The target was a PRD domain-containing protein from Sebaldella.

Target sequence: MEQNFLEDVRQHLGLSEADFSKYTENAAEVEKILEENNVIFTYEFKLVFYSHIVSFCQRLEAKEKLNVTNSGFEEEVSKEAYGISSKIITMLSEKYGTEADDLEIILAAIQIQLALEFQNQ

Starting nanobody sequence: DVQLQESGGGLVQAGGSLRLSCAASGSTSDINAMGWWRQAPGKEREFVARITVLGIIRLADSVKGRFTISIDSAENTLALQMNRLKPEDTAVYYCFAIDWLIYWGQGTQVTVSS

Modelled complex:
């Protein structure tokens, strides 16, 4: 990943360099999965996506779960986007000794779906 | 934190039209999609329409040709133009916004009388 992009993510999150540095390897591993699956973000989507990846990692460290309603968005996410998201969320969750959370898989899959829809237009 | 406020619901006869609006406020800079879900009494919520900030639109098959979705990015205001309404369109319509998390409005009632 480009260093300028990672700096933009850090600044977007308001994190110090020391606090952010723990997530740069995680971000690089996520980028490999996205590249292998031909998921391409615009710069702004990518910034938001990786900001939330880091926030997810922070929740994993803290052993916290999101308290939001999953209201059936599973039906609006393709099997492809779900599968790619599942790979990412499972890989990150395992690094922190946690089972993959279905809600997190769906949330990331929505973002991947939006990217796939845009690049295929 | 994103707050959503719906408006424009009401009672209309079959064949009529309504225009729903949804205003987003708060931390809106990361929103990349907005849309509508609806819930009829005793049924689960169903997807109606979504538009991304890049202009990609998705409509449920049941509303294609009748509903039009648009967004005014400058005012963070979403609109749903509903034409040729049918009694089966009767539901509470919920605005949603996505920035990774999904935010929901309180809903606005649409009632289509036969």
């Amino acid at each position: 990943m480009e260093q300028n992009f990672l700096e933009d993510v850090r600044q977007h999150l308001g994190l110090s360099e020391a606090d952010f540095s723990k997530y740069t390897e995680n971000a690089a591993e996520v980028e490999k999965i996205l590249e292998e699956n031909n998921v391409i973000f615009t710069y702004e989507f990518k910034l938001v996506f990786y900001s939330h990846i880091v926030s997810f990692c922070q929740r994993l460290e803290a052993k916290e779960k999101l308290n939001v309603t999953n209201s059936g968005f599973e039906e609006e996410v393709s099997k492809e986007a779900y599968g790619i998201s599942s790979k990412i969320i499972t890989m990150l969750s395992e690094k922190y000794g946690t089972e993959a959370d279905d809600l997190e898989i769906i949330l990331a899959a929505i973002q991947i779906q939006l990217a796939l829809e845009f690049q295929n237009q | 934190d994103v707050q959503l406020q719906e408006s424009g619901g009401g009672l209309v006869q079959a064949g009529g039209s309504l225009r729903l609006s949804c205003a987003a406020s708060g931390s809106t800079s990361d929103i990349n999609a907005m849309g509508w879900w609806r819930q009829a009494p005793g049924k689960e919520r169903e997807f109606v329409a979504r538009i991304t900030v890049l202009g990609i639109i998705r409509l449920a098959d049941s509303v294609k040709g009748r509903f039009t979705i648009s967004i005014d990015s400058a005012e963070n205001t979403l609109a749903l133009q509903m034409n040729r309404l049918k009694p089966e369109d009767t539901a509470v319509y919920y605005c949603f916004a996505i920035d990774w998390l999904i935010y929901w409005g309180q809903g606005t009632q649409v009632t289509v009388s036969s």

All structures and binding outcomes here were predicted by computer, and none was measured in an experiment.

Round 1 tried T52V/L54R in CDR2 of the binder (numbered sequentially along the chain), and the pair was predicted to diminish binding. Leu54 had rested against the target's Phe45 and Phe118, whereas arginine formed a salt bridge with the target's Glu44. Val52 reached Phe45, but the neighbouring Val53 lost it. A charge pair may have been poor compensation for packing against two aromatic rings. The starting design remained the parent sequence.

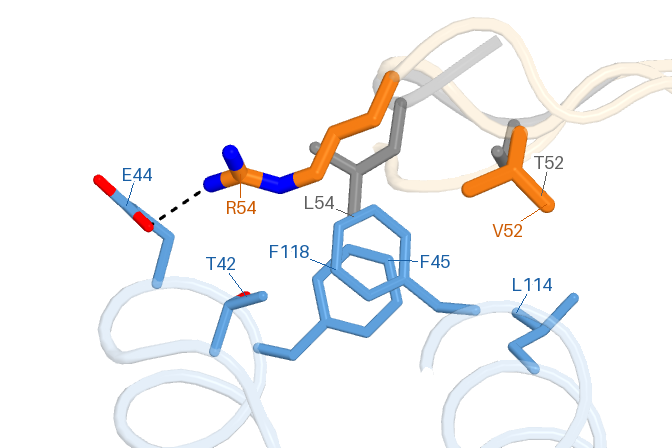
L54R and T52V near target Glu44, Phe45 and Phe118, with old side chains gray, new ones orange and target residues blue. Only one of the repeated predictions is pictured each time, with dashes for its possible hydrogen bonds; the text counts only contacts that most of the models share.

In round 2, N32L/I56V came out ahead in the prediction and became the parent sequence. In CDR1, Asn32 had touched the target's Phe45 and hydrogen-bonded to its Gln111. Leucine gave up that bond but nestled among Phe45, Val48 and Leu114, a hydrophobic patch that plausibly suited it better. The smaller Val56 kept isoleucine's contacts with target Phe118 and Gln121, and the binder's Trp100 gained Arg59 and Leu66. The two mutations shared the credit.

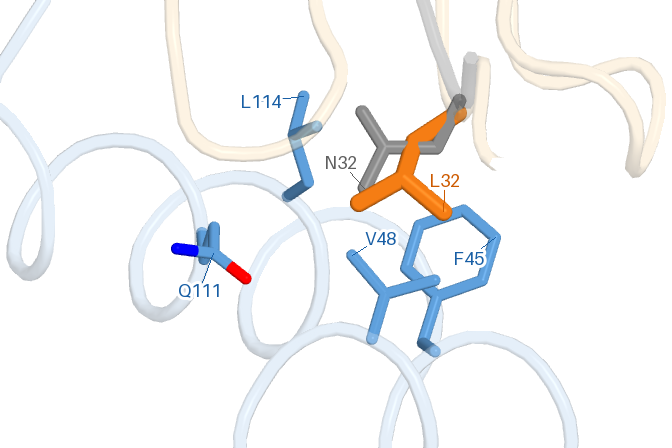
N32L with target Phe45, Val48, Gln111 and Leu114.

Round 3 brought L54R/L101R, which was expected to be a much weaker binder. The model could not place it reliably, so there were no new contacts to read. Leu54 had lain against the target's Thr42, Phe45 and Phe118, and Leu101, in CDR3, against its Leu66. Both largely nonpolar sites may have been poor homes for a charge.

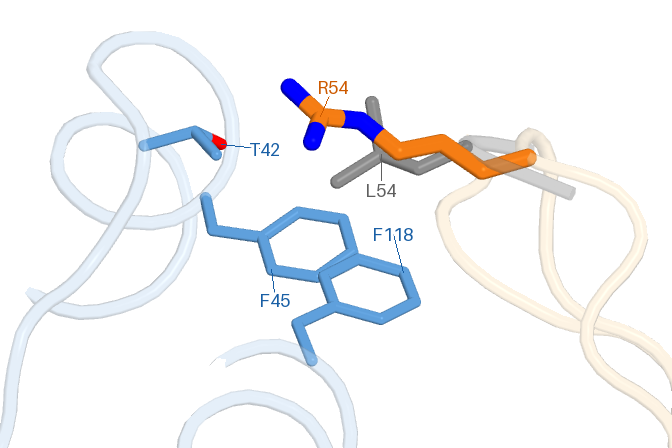
L54R with target Thr42, Phe45 and Phe118.

R50N/L54E, in round 4, underperformed badly in silico. Arg50 of CDR2 had leaned on the target's Leu114 and formed a salt bridge with Glu117, while the shorter, neutral asparagine only grazed Leu114. Glu54 hydrogen-bonded to target Thr42 and kept Phe118, but let go of Phe45, as did the binder's Val53. Losing the salt bridge and the aromatic packing probably outweighed the new bond.

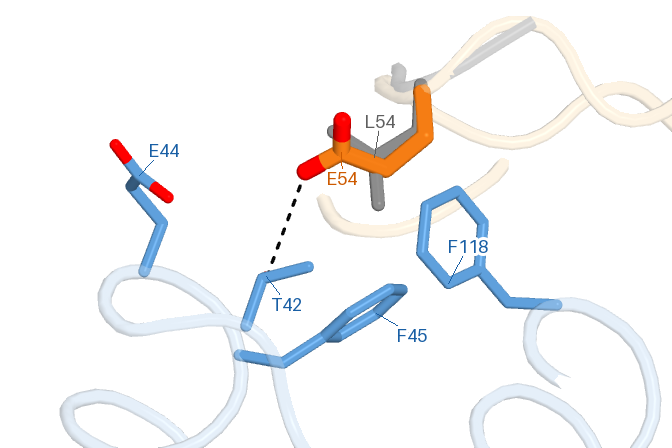
L54E with target Thr42, Glu44, Phe45 and Phe118.

For round 5, A33P/L101Y was predicted to be very harmful. No dependable binding geometry emerged. Ala33 had brushed the target's Leu114, and Leu101 had met its Leu66. Proline could have strained the end of CDR1, or tyrosine could have been too bulky, but either explanation was conjecture.

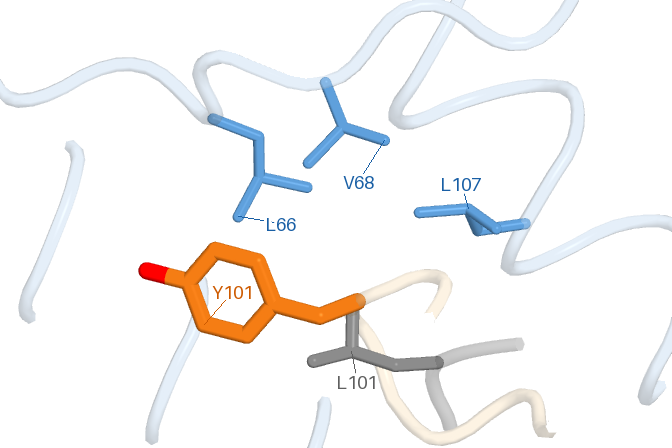
L101Y with target Leu66, Val68 and Leu107.

Round 6 tested L54M/I98S, which came out behind in the prediction. Of leucine's three target partners, Met54 retained only Phe118. In CDR3, Ile98 had packed against the target's Phe73 and Ile110, and the small, polar serine hardly reached Ile110. The binder's Asp99 gained a backbone hydrogen bond to Gln111, but thinner hydrophobic packing in both loops apparently mattered more.

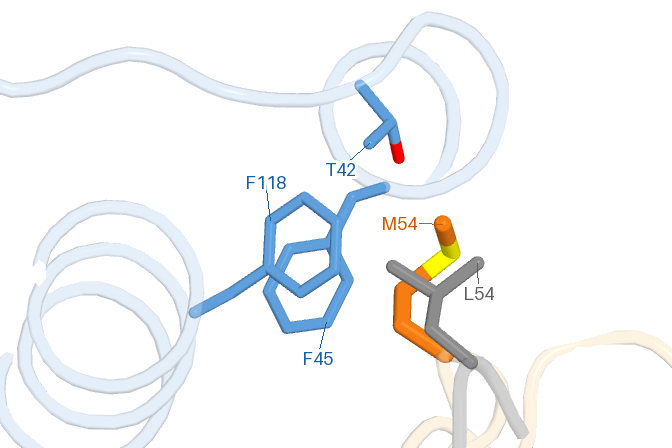
L54M with target Thr42, Phe45 and Phe118.

With L32F/F96M, round 7 was predicted to diminish binding sharply. Phe32 kept leucine's target contacts and added Gln111, and Met96 in CDR3 still touched the target's Phe73. Elsewhere, the binder's Asp30 lost Val48, and its Trp100 lost Arg59 and Leu66. The larger ring at 32 may have displaced its neighbours, or methionine may have been a poor substitute for an aromatic partner to Phe73.

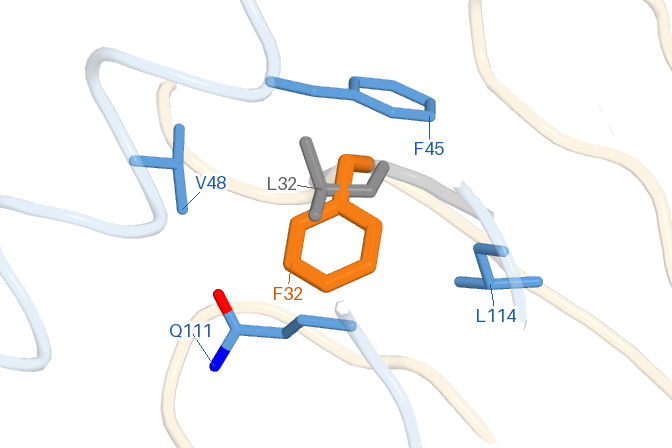
L32F with target Phe45, Val48, Gln111 and Leu114.

Round 8 introduced D30N/T52S, which was predicted to boost binding and was carried forward as the parent sequence. In CDR1, Asn30 did what aspartate had done, hydrogen-bonding to the target's His12 and resting on Val48. Thr52 had skimmed target Phe45 and Leu114, while serine made no lasting contact. The binder's Trp100 picked up Ser55. Shedding a charge beside nonpolar Val48 might have helped, but the contacts explained little of the gain.

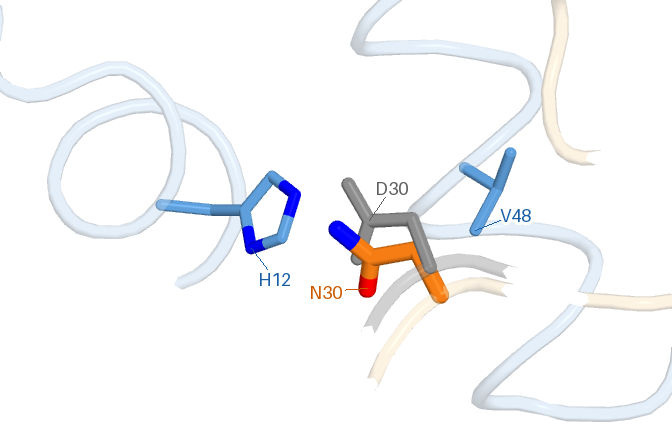
D30N with target His12 and Val48.

In round 9, V56Y/I102Y fell far behind in the prediction. Val56 had touched the target's Glu117, Phe118 and Gln121, and tyrosine missed Phe118. In CDR3, Ile102 had fitted among target Phe73, Leu107 and Ile110, and tyrosine there missed Leu107. The binder's Ile98 also came off Phe73, suggesting that large rings fitted these sites less snugly than compact, branched side chains.

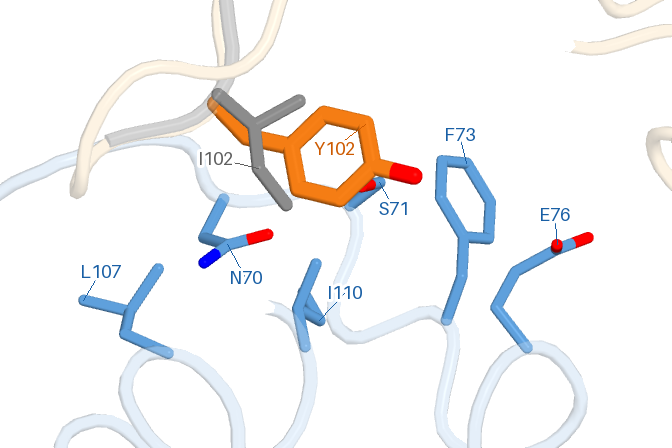
I102Y with target Phe73, Leu107, Ile110 and their neighbours.

L54G/V56R, the round 10 variant, was expected to be a far weaker binder. Without a side chain, position 54 lost the target's Thr42 and Phe45 and scarcely met Phe118. Arg56 hydrogen-bonded to the backbone of target Glu117 and kept Gln121, but it too left Phe118. Uncovering that ring from both sides was a likely cost.

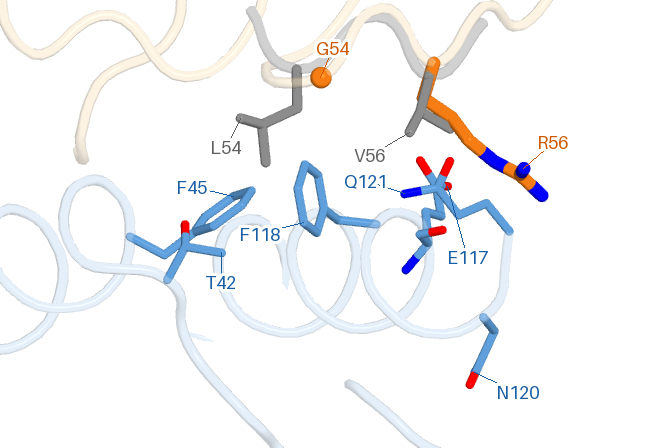
V56R and L54G with target Phe45, Glu117, Phe118 and Gln121.

Round 11 combined L54M/F96Y, and the variant strongly underperformed in silico. This time Met54 kept all of leucine's target partners, and Tyr96 stayed on Phe73. The binder's Arg50 and Arg58 even gained salt bridges, to Glu76 and Glu117 respectively. The contacts did not account for the drop, though methionine's flexibility or tyrosine's added hydroxyl could have carried a penalty.

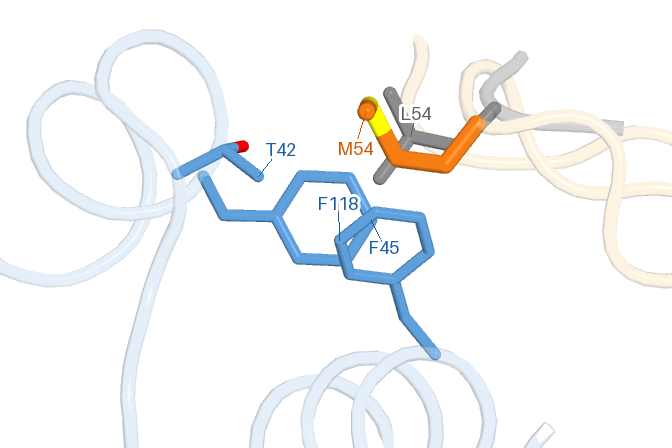
L54M with target Thr42, Phe45 and Phe118.

Round 12 restored two starting residues through L32N/S52T, a step predicted to be very harmful. Asn32 regained its hydrogen bond to the target's Gln111 but surrendered Val48 and Leu114, and Thr52 only brushed Leu114. The binder's Trp100 traded Val48, Ser55 and Leu66 for Phe49 and Leu107. This fitted the idea that packing at position 32 was worth more than a polar bond, although neither reversal was tested alone.

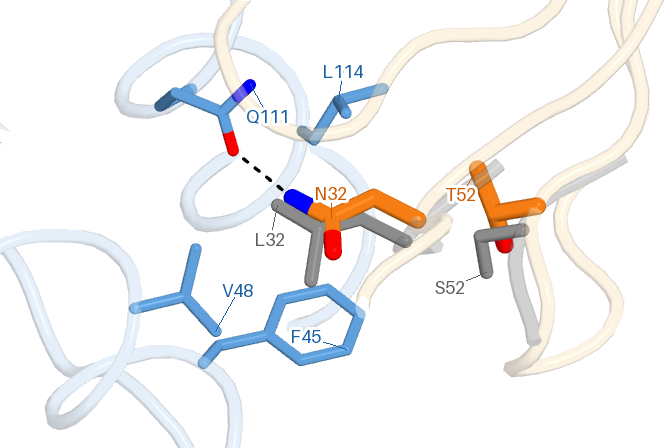
L32N and S52T with target Phe45, Val48, Gln111 and Leu114.

In round 13, L32K/R58K was predicted to diminish binding greatly. Lys32 kept the target's Phe45 and Val48 and bonded to Gln111, but lost Leu114, and the binder's Asn30 came away from His12 and Val48. Arg58 of CDR2 had held target Glu76 through a salt bridge and a hydrogen bond to its backbone. Lysine made neither, although the binder's Arg50 picked up a bridge to Glu76. Positive charge alone seemed not to replace arginine's branched bonding group.

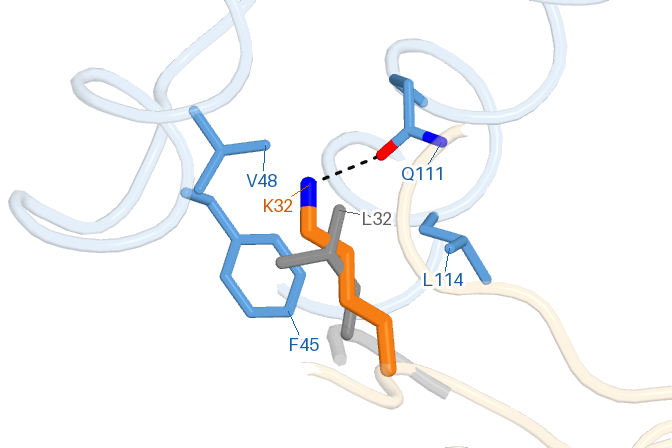
L32K with target Phe45, Val48, Gln111 and Leu114.

Round 14 used L32F/L101W, which came out far behind in the prediction. Its position on the target could not be modelled with confidence. Leu32 had sat in the hydrophobic patch, while Leu101 by now only skirted the target's Leu66, Val68 and Leu107. Crowding was a possible cause, consistent with the earlier variants carrying rings at either position.

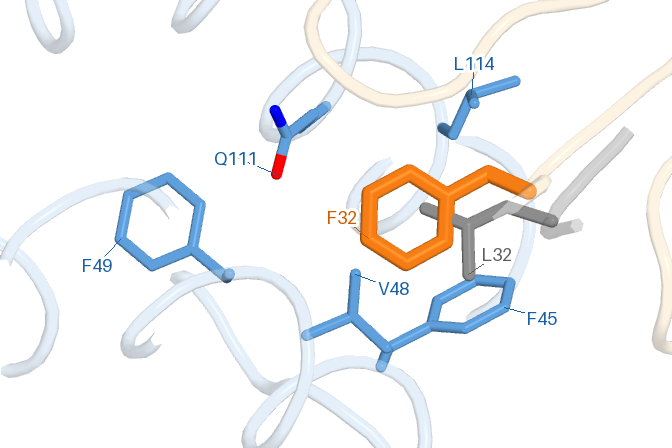
L32F with target Phe45, Val48, Phe49, Gln111 and Leu114.

R50I/V53I followed in round 15 and was expected to be a much weaker binder. Again the model settled on no trustworthy arrangement. Isoleucine at 50 could not have supplied arginine's salt bridge to the target's Glu117, and at 53 it added bulk where valine had met Phe45. As in round 4, removing Arg50 was a plausible contributor.

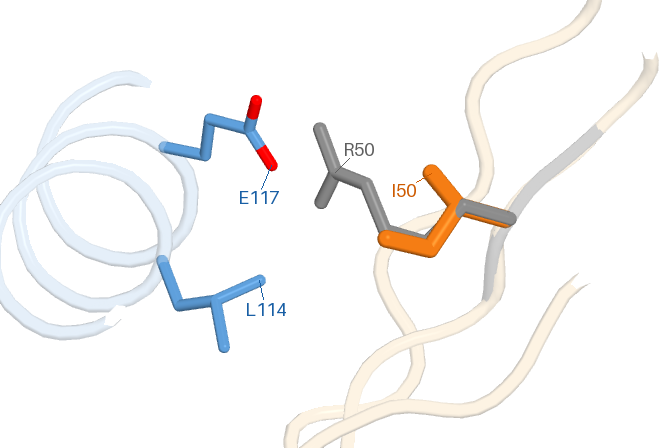
R50I laid onto the parent sequence's pose, with target Leu114 and Glu117.

Round 16 made V56Q/D99V, and the variant underperformed by a wide margin in silico. Gln56 kept valine's target partners and added a hydrogen bond to Gln121. In CDR3, Val99, like aspartate, only grazed the target's Val48 and Gln111. However, the binder's Ile98 lost Phe73, and its Trp100 lost Val48 and Leu66. Asp99 may have helped to shape the loop despite touching little itself.

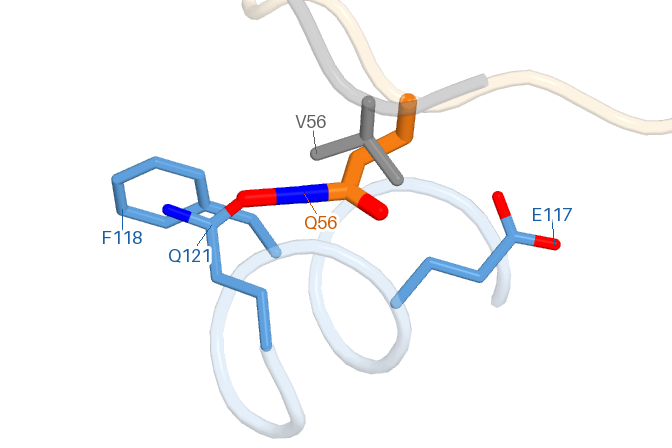
V56Q with target Glu117, Phe118 and Gln121.

In round 17, V56I/L101D was predicted to be very harmful. Ile56 kept the target's Phe118 and Gln121 but not Glu117, and Asp101 pressed a charge against target Val68. The binder's Arg58 switched from Glu76 to Glu117 as Arg50 reached Glu76, while Val53 lost Phe45 and Trp100 lost Val48. A carboxylate in nonpolar surroundings was the likelier problem, though this was not isolated.

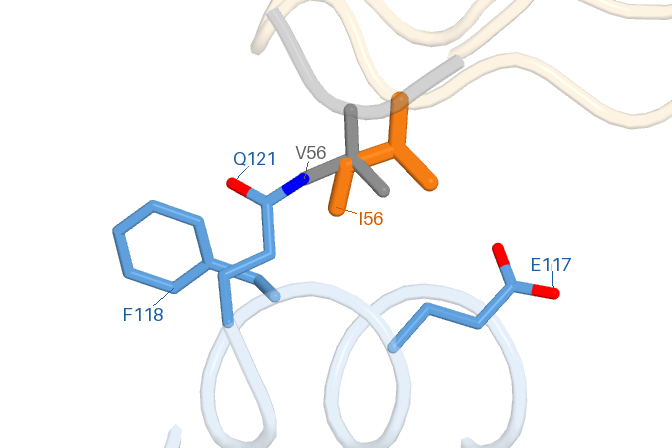
V56I with target Glu117, Phe118 and Gln121.

The best design overall was the one from round 8, carrying D30N/N32L/T52S/I56V. It had a confidently modelled interface and was expected to be a much stronger binder than the starting design.

Final sequence: DVQLQESGGGLVQAGGSLRLSCAASGSTSNILAMGWWRQAPGKEREFVARISVLGVIRLADSVKGRFTISIDSAENTLALQMNRLKPEDTAVYYCFAIDWLIYWGQGTQVTVSS

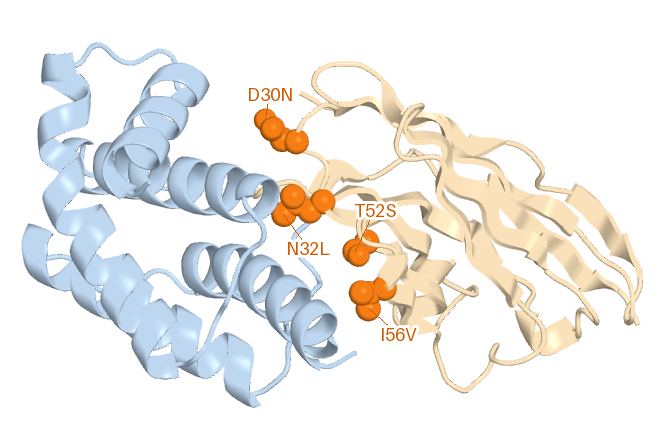
The final complex, with the target pale blue, the binder pale orange and the side chains that differ from the start as orange spheres.

Mutations always came in pairs, so preferences at single positions remained inferences. The predictions favored well-fitted hydrophobic side chains over two target patches. Around the target's Phe45, Val48, Leu114 and Phe118, these were the binder's Leu32, Val53, Leu54 and Val56. Around its Phe73, Leu107 and Ile110, they were Phe96, Ile98 and Ile102, joined by framework Trp37 and Trp104, which were never varied. Neither was Trp100, which lay against the target's His52 and its neighbours.

Among the binder's polar residues, the predictions favored arginines at 50 and 58 for the target's Glu117 and Glu76, and asparagine at 30 for His12, together with a small serine at 52. They disfavored designs with charges at binder positions 32, 54 or 101, large rings at 32, 56, 101 or 102, or hydrophobic packing traded away for an extra hydrogen bond.